Researcher: The target is an arylesterase from Pseudomonadota.

Target sequence: MGPVANVHADTLLIVGDSLSAAHGIEREAGWVALLRERVGDAHEVVNASISGDTTSGGAARLPDLLERHSPDIVLLELGGNDGLRGLSPQQMKLNLRTMIEKSQAADARVLLLGIEIPPNYGAAYTDAFRGVFRQLSEEYAVPLVPFILDGVALQDDMMQEDGIHPNAAAQPTILDNVWEKLGPMLSRDTDRNE

Starting minibinder: MTEREKVKAEFARIYERLKKELEKVKAEAEKEGTGEALERVKILERQLEELNEEVDDIVDETPDPKEAERILLSMRFMFRVLLKGMDL

Computed backbone of the complex, before any changes:
């Protein structure tokens, strides 16, 4: 018998903010829970997302999460709160870089889930913020979903009463946006022992 | 219409909707009457106009019109988060 057949599939770790934490909806309706349903027993899904989290918060928590869960893929959905609060884009980039590097050093692949910020702190700030996700994606050869709310953000009937958090009906579309990049990553894993 | 012209036209419609939302925020701030509430509205008005002024550059300078559209939609979404005074 060659290498042991993969009796356990990949472990997927999601580290995000309210867009991934099922904020304001039933946990089982959130896109991460729908991901768990889509992959079924083939993969394990761990949602470590926290409403309000920043890249600093994610970077501080990630070493323990990597040790505890030994994920094969880490999905990072952070940075929106950095932009809303006007935190340094250079520090945001450093925090995301640290998370990518630590994940890769722990033998995890990374999928970045990006976002853009309007010129709320001036054009120079927005320009610096815009480049962070693309630059990291290129520098570390990691896939990027530029905006997980594509197809959702235009539709008021896809938002909760606060007008900003997606409702349960939006979650399948959010999952499809993520899946476009995530699905091919899982296909490579199924080739290891089959 | 070209794909770039379609993106600009869609954002012009989005801009008008955001203006209406901002008018509601402004009316609430005027009722409150504090310097902080009124100053916040002035900042939001400037930010919306700056977003609108960047549309042509983003659309014309981004090689893929669908990528330009995604950038503008993400910025529009985040502007609504700012209007609501909320976090993600």
């Amino acid at each position: 018998m060659g290498p042991v057949a993969n009796v356990h599939a990949d472990t997927l770790l999601i580290v995000g903010d309210s867009l991934s934490a099922a904020h304001g909806i039933e946990r089982e309706a959130g896109w991460v829970a729908l991901l768990r349903e889509r992959v079924g027993d083939a993969h394990e899904v761990v949602n470590a997302s926290i409403s309000g989290d920043t890249t600093s918060g994610g970077a501080a928590r990630l070493p323990d999460l990597l040790e505890r869960h030994s994920p094969d893929i880490v999905l990072l959905e952070l940075g929106g709160n950095d932009g809303l609060r006007g935190l340094s884009p250079q520090q945001m980039k450093l925090n995301l870089r640290t998370m990518i590097e630590k994940s890769q050093a722990a033998d995890a692949r990374v999928l970045l889930l990006g976002i853009e910020i309007p010129p709320n702190y001036g054009a120079a700030y927005t320009d610096a913020f815009r480049g962070v996700f693309r630059q990291l994606s290129e520098e570390y050869a990691v896939p990027l979903v530029p905006f997980i709310l594509d197809g959702v953000a235009l539709q008021d009937d896809m938002m909760q009463e606060d007008g900003i958090h997606p409702n349960a009906a939006a979650q399948p579309t959010i999952l499809d946006n993520v899946w476009e990049k995530l699905g091919p990553m899982l296909s490579r894993d199924t080739d290891r022992n089959e | 219409m070209t794909e770039r012209e379609k993106v600009k036209a869609e954002f012009a419609r989005i801009y008008e909707r955001l203006k209406k939302e901002l008018e509601k925020v402004k009316a609430e701030a005027e009722k409150e009457g504090t310097g902080e509430a009124l100053e916040r509205v002035k900042i939001l008005e400037r930010q919306l106009e700056e977003l609108n002024e960047e549309v042509d550059d983003i659309v014309d300078e981004t090689p893929d019109p669908k990528e330009a559209e995604r950038i503008l939609l993400s910025m529009r979404f985040m502007f609504r988060v700012l209007l609501k005074g909320m976090d993600l």

Every structure and binding verdict here comes from computation rather than experiment.

Does the binder mutation Met75→Arg undermine what the starting sequence already does well?

Modeller: No, it is predicted to build on it by a wide margin. Met75, in helix 3, rests against the target's Glu116, Ile117 and Pro118. Arginine keeps only Glu116 of those, but adds a salt bridge to it. Pairing with that acid probably outweighs the like charge of target Arg130 nearby.

Contacts shift elsewhere too: binder Arg17 gains a hydrogen bond to the target backbone at Leu154, while binder Arg76 loses one at Ala153. This design becomes the parent sequence.

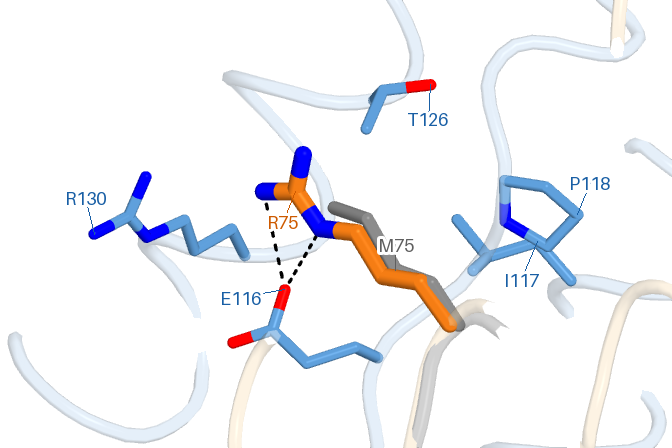
Met75→Arg, with the old side chain gray, the new one orange, and target residues including Glu116, Pro118 and Arg130 blue. Each close-up shows one of several predicted models, with close polar atoms joined by dashes; the description keeps to bonds found in a majority of the models.

Researcher: Could you check whether Val81→Trp gives the target a stronger partner than the parent sequence?

Modeller: It gives a far weaker one, by prediction. Val81, in helix 3, touches the target's Leu84 and Ile164. With tryptophan, the binder cannot be placed reliably, so the new contacts are unknown. The double ring is probably too bulky for this spot. Valine stays.

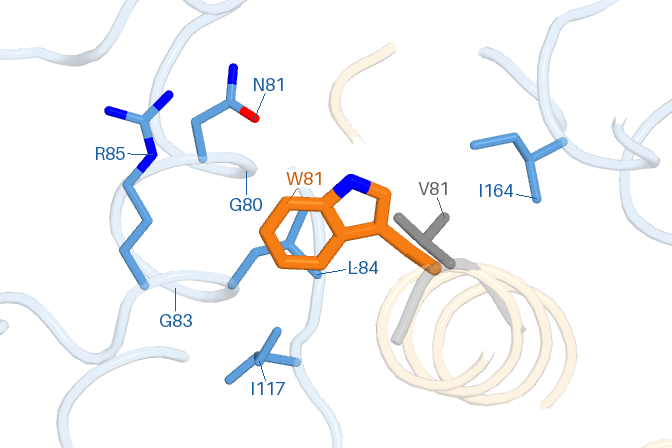
Val81→Trp overlaid on the parent's pose, near target Leu84, Arg85 and Ile164.

Researcher: Does Ser74→Met favour or disfavour binding?

Modeller: It strongly disfavours predicted binding. Ser74, in helix 3, lies against target Glu116 and Phe147 and hydrogen-bonds to the Glu116 backbone. The variant has no dependable bound model. Methionine lacks the hydroxyl and is much longer, so the lost bond, crowding or both could be responsible. Serine is kept.

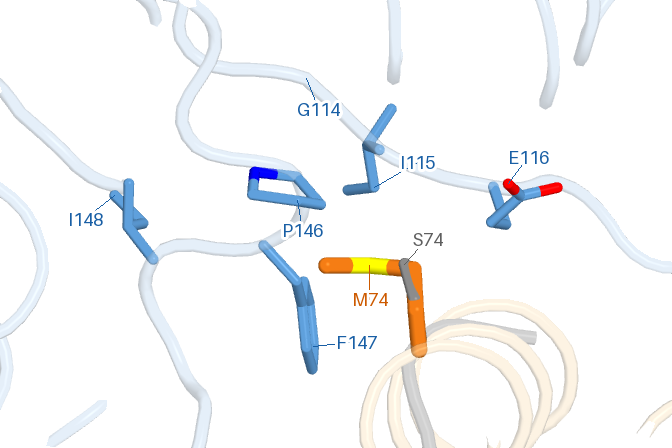
Ser74→Met overlaid on the parent's pose, near target Ile115, Glu116 and Phe147.

Researcher: How would you tag the Phe77→Ser design: better, worse or tie?

Modeller: Worse, by a large computed margin. From helix 3, Phe77 meets a hydrophobic target patch of Phe147, Leu149, Ala153 and Ile164. No convincing complex emerges with serine, which is presumably too small and polar to cover that surface. Phenylalanine remains.

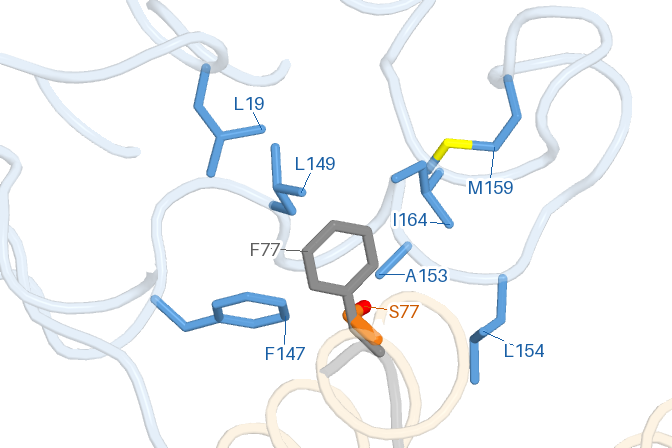
Phe77→Ser overlaid on the parent's pose, among target Phe147, Leu149, Ala153 and Ile164.

Researcher: Does Leu88→Thr undermine what the parent sequence does well?

Modeller: Yes, it severely undermines modelled binding. Leu88 ends the binder's terminal loop. Its backbone hydrogen-bonds to target Ser18, Gly52 and Asn81, and it nestles against target Leu19 and Leu84. The threonine design's placement is uncertain. A shorter, more polar side chain may fail to seat the tail where those bonds can form. Leucine stays.

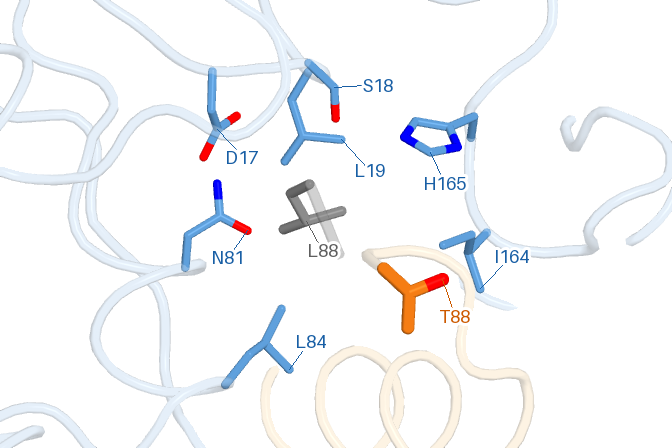
Leu88→Thr overlaid on the parent's pose, near target Ser18, Leu19, Asn81 and Leu84.

Researcher: Would Leu88→Phe give the target a stronger partner?

Modeller: No, a much weaker one is predicted. There is again no trustworthy arrangement to compare with leucine's contacts. Phenylalanine is hydrophobic too, so that property alone seems insufficient: its broad, rigid ring may not fit beside target Leu19. The parent sequence is unchanged.

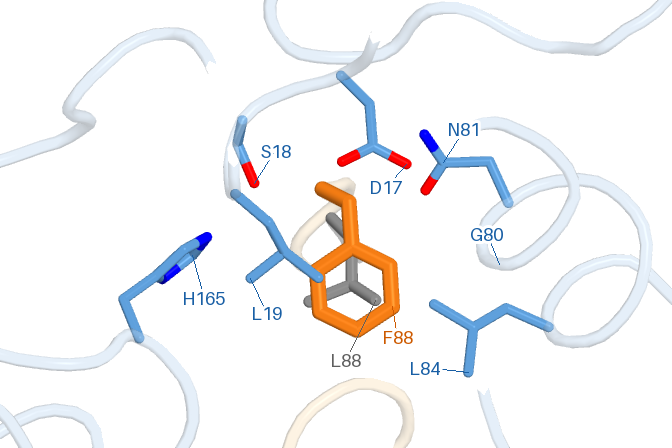
Leu88→Phe with target Ser18, Leu19, Asn81 and His165.

Researcher: Comment on whether Gln47→Thr favours or disfavours binding.

Modeller: It favours binding in the prediction. Gln47, in helix 2, touches target Pro119 and Asn120 and hydrogen-bonds to the Asn120 backbone. Threonine gives up that bond, keeps both neighbours and adds target Pro118. Its compact, branched shape may sit more snugly against this proline-rich loop. This design, carrying Arg75 and Thr47, becomes the parent sequence.

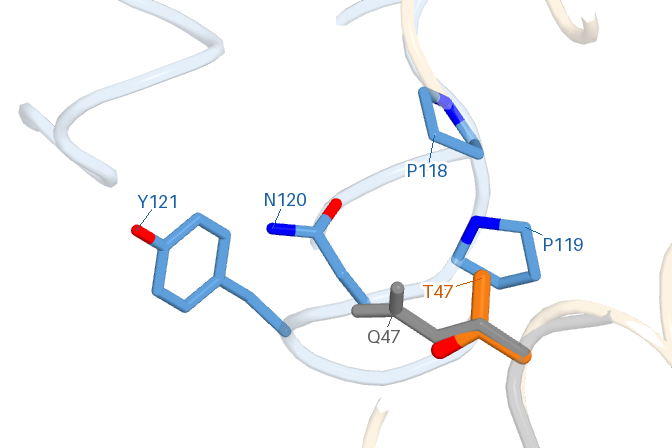
Gln47→Thr beside target Pro118, Pro119, Asn120 and Tyr121.

Researcher: Is Val81→Ala better, worse or a tie?

Modeller: A predicted tie. Alanine still reaches the target's Leu84 and Ile164 from helix 3. Taken with the tryptophan result, this suggests that the position can spare some bulk but has little room for a large ring. Valine is retained.

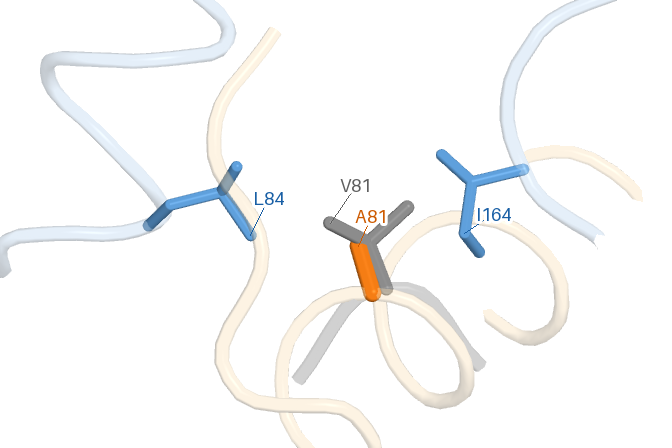
Val81→Ala with target Leu84 and Ile164.

Researcher: Does Met78→Leu undermine the parent sequence's hold on the target?

Modeller: Yes, the expected loss is large. Met78, in helix 3, sits among target Gly80, Leu84, Ile115 and Ile117, whereas the leucine design finds no well-defined docking position. Both residues are hydrophobic and similar in size, so shape is the likely issue: a slender, flexible chain may fit where a branched one cannot. Methionine stays.

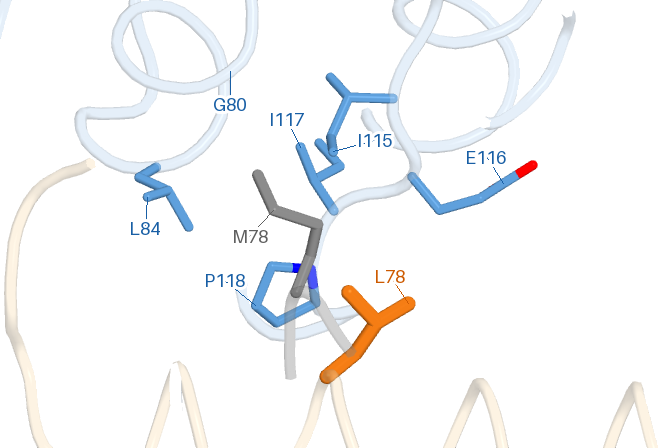
Met78→Leu among target Gly80, Leu84, Ile115 and Ile117.

Researcher: Could you check whether Leu88→Ile makes a stronger partner?

Modeller: It makes an equivalent one, as modelled. Isoleucine preserves the tail's backbone hydrogen bonds to target Ser18, Gly52 and Asn81, still touches Leu19 and also meets Asp17. Set beside threonine and phenylalanine, it points to a preference for a medium-sized aliphatic side chain. The parent sequence keeps leucine.

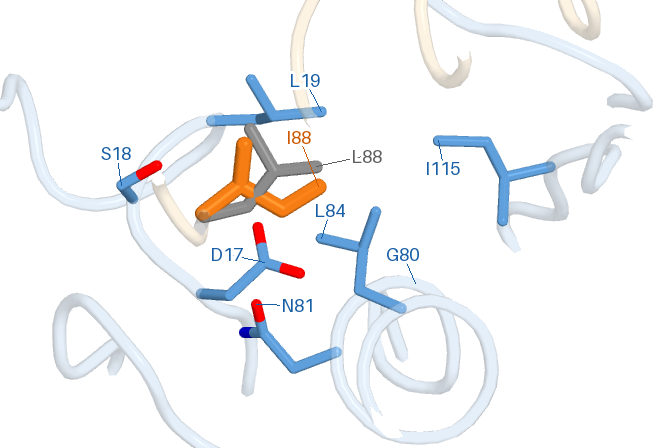
Leu88→Ile near target Asp17, Ser18, Leu19 and Asn81.

Researcher: Does Met86→Leu favour or disfavour binding?

Modeller: It is predicted to do neither. In the terminal loop, both side chains lean on target Asp162 and Ile164, although binder Lys84 loses its contact with Asp162. This site appears less particular about shape than binder position 78, where the same swap is costly. The mutation is not carried forward.

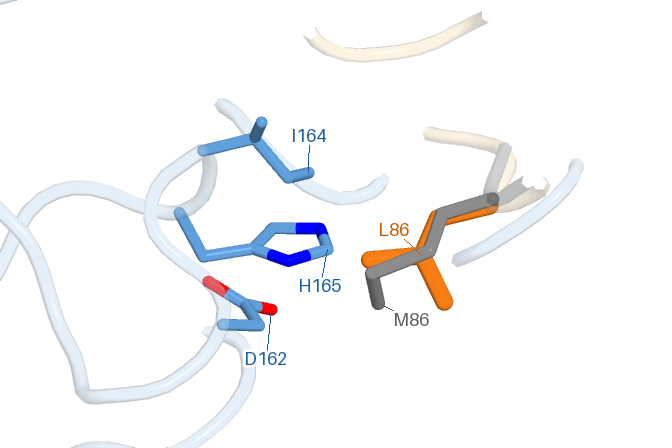
Met86→Leu beside target Asp162, Ile164 and His165.

Researcher: Tag the Arg70→Leu design as better, worse or tie.

Modeller: A tie in computed binding. Arg70, in helix 3, forms a salt bridge with target Asp150. Leucine cannot, but it still touches Asp150 and reaches target Pro146. Meanwhile binder Lys66 takes up a salt bridge to Asp150, which may compensate. Arginine remains.

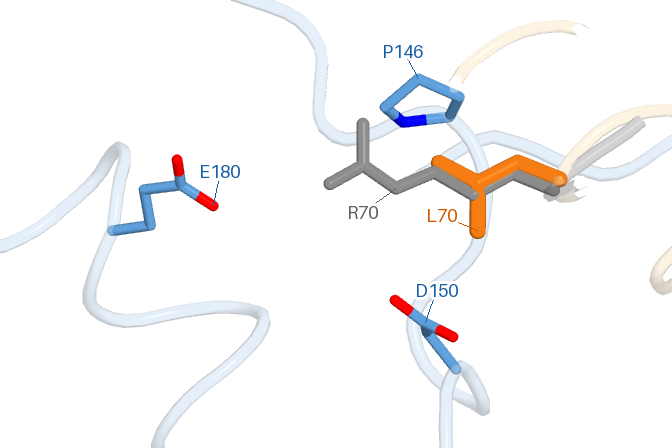
Arg70→Leu with target Pro146, Asp150 and Glu180.

Researcher: Does Arg80→Leu undermine what the parent sequence achieves?

Modeller: No, it keeps pace in the prediction. Arg80, in helix 3, lies along target Leu154 and Ile164, forms a salt bridge with Asp156 and hydrogen-bonds to the Gly163 backbone. Leucine retains just the hydrophobic contacts. The polar links may bring little net benefit, perhaps because forming them means shedding water. The parent sequence stands.

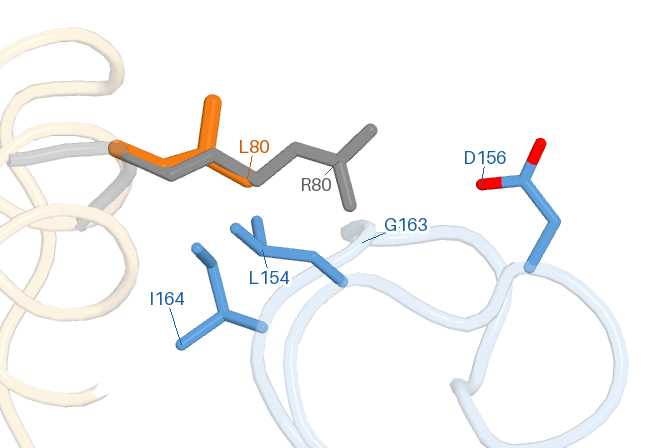
Arg80→Leu near target Leu154, Asp156, Gly163 and Ile164.

Researcher: Would Glu67→Asp give the target a stronger partner?

Modeller: No, an equivalent one is expected. In the parent sequence, Glu67 of helix 3 makes no lasting contact with the target, and neither does aspartate in its place. Shortening the side chain while keeping its charge probably changes little at the interface. Glutamate stays.

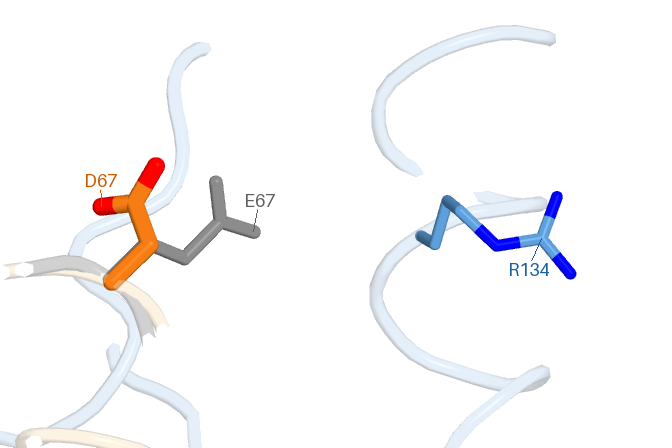
Glu67→Asp with target Arg134.

Researcher: Comment on whether Arg80→Lys favours or disfavours binding.

Modeller: Neither, according to the prediction. Although still positive, lysine loses arginine's salt bridge to target Asp156 and hydrogen bond to Gly163, and simply rests against Leu154, Gly163 and Ile164. Binder Lys84 also loses touch with target Asp162. As with leucine, nonpolar contact appears sufficient here. Arginine is kept.

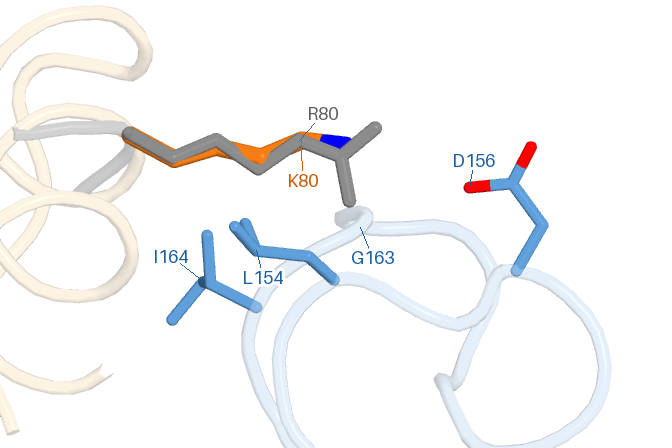
Arg80→Lys beside target Leu154, Asp156, Gly163 and Ile164.

Researcher: Which design comes out best overall?

Modeller: The one carrying Met75→Arg and Gln47→Thr. Its predicted binding is far better than that of the starting sequence, and its interface is modelled with confidence.

Final sequence: MTEREKVKAEFARIYERLKKELEKVKAEAEKEGTGEALERVKILERTLEELNEEVDDIVDETPDPKEAERILLSRRFMFRVLLKGMDL

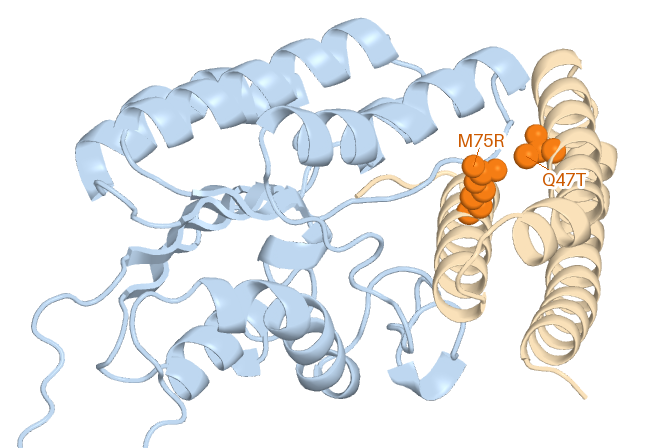
The whole final complex, with the target pale blue, the binder pale orange, and binder Thr47 and Arg75 as orange spheres.

Researcher: What does this target want from a binder?

Modeller: The predictions favour an interface carried by binder helix 3 and the tail. On that helix, they prefer small, hydrogen-bonding Ser74, aromatic Phe77 on the hydrophobic patch around target Phe147, and flexible Met78 beside target Ile115 and Ile117. Arginine at 75 suits target Glu116. On helix 2, compact threonine at 47 suits the target's proline-rich loop. At the tail's end, leucine or isoleucine at 88 supports the backbone hydrogen bonds.

Binder positions 67, 70, 80 and 86 tolerate the substitutions tried, so a modelled salt bridge is not necessarily an important one. Position 81 accepts valine or alanine. The predictions argue against a bulky ring at 81 or 88, a long side chain at 74, a small polar residue at 77 or 88, and branched leucine at 78.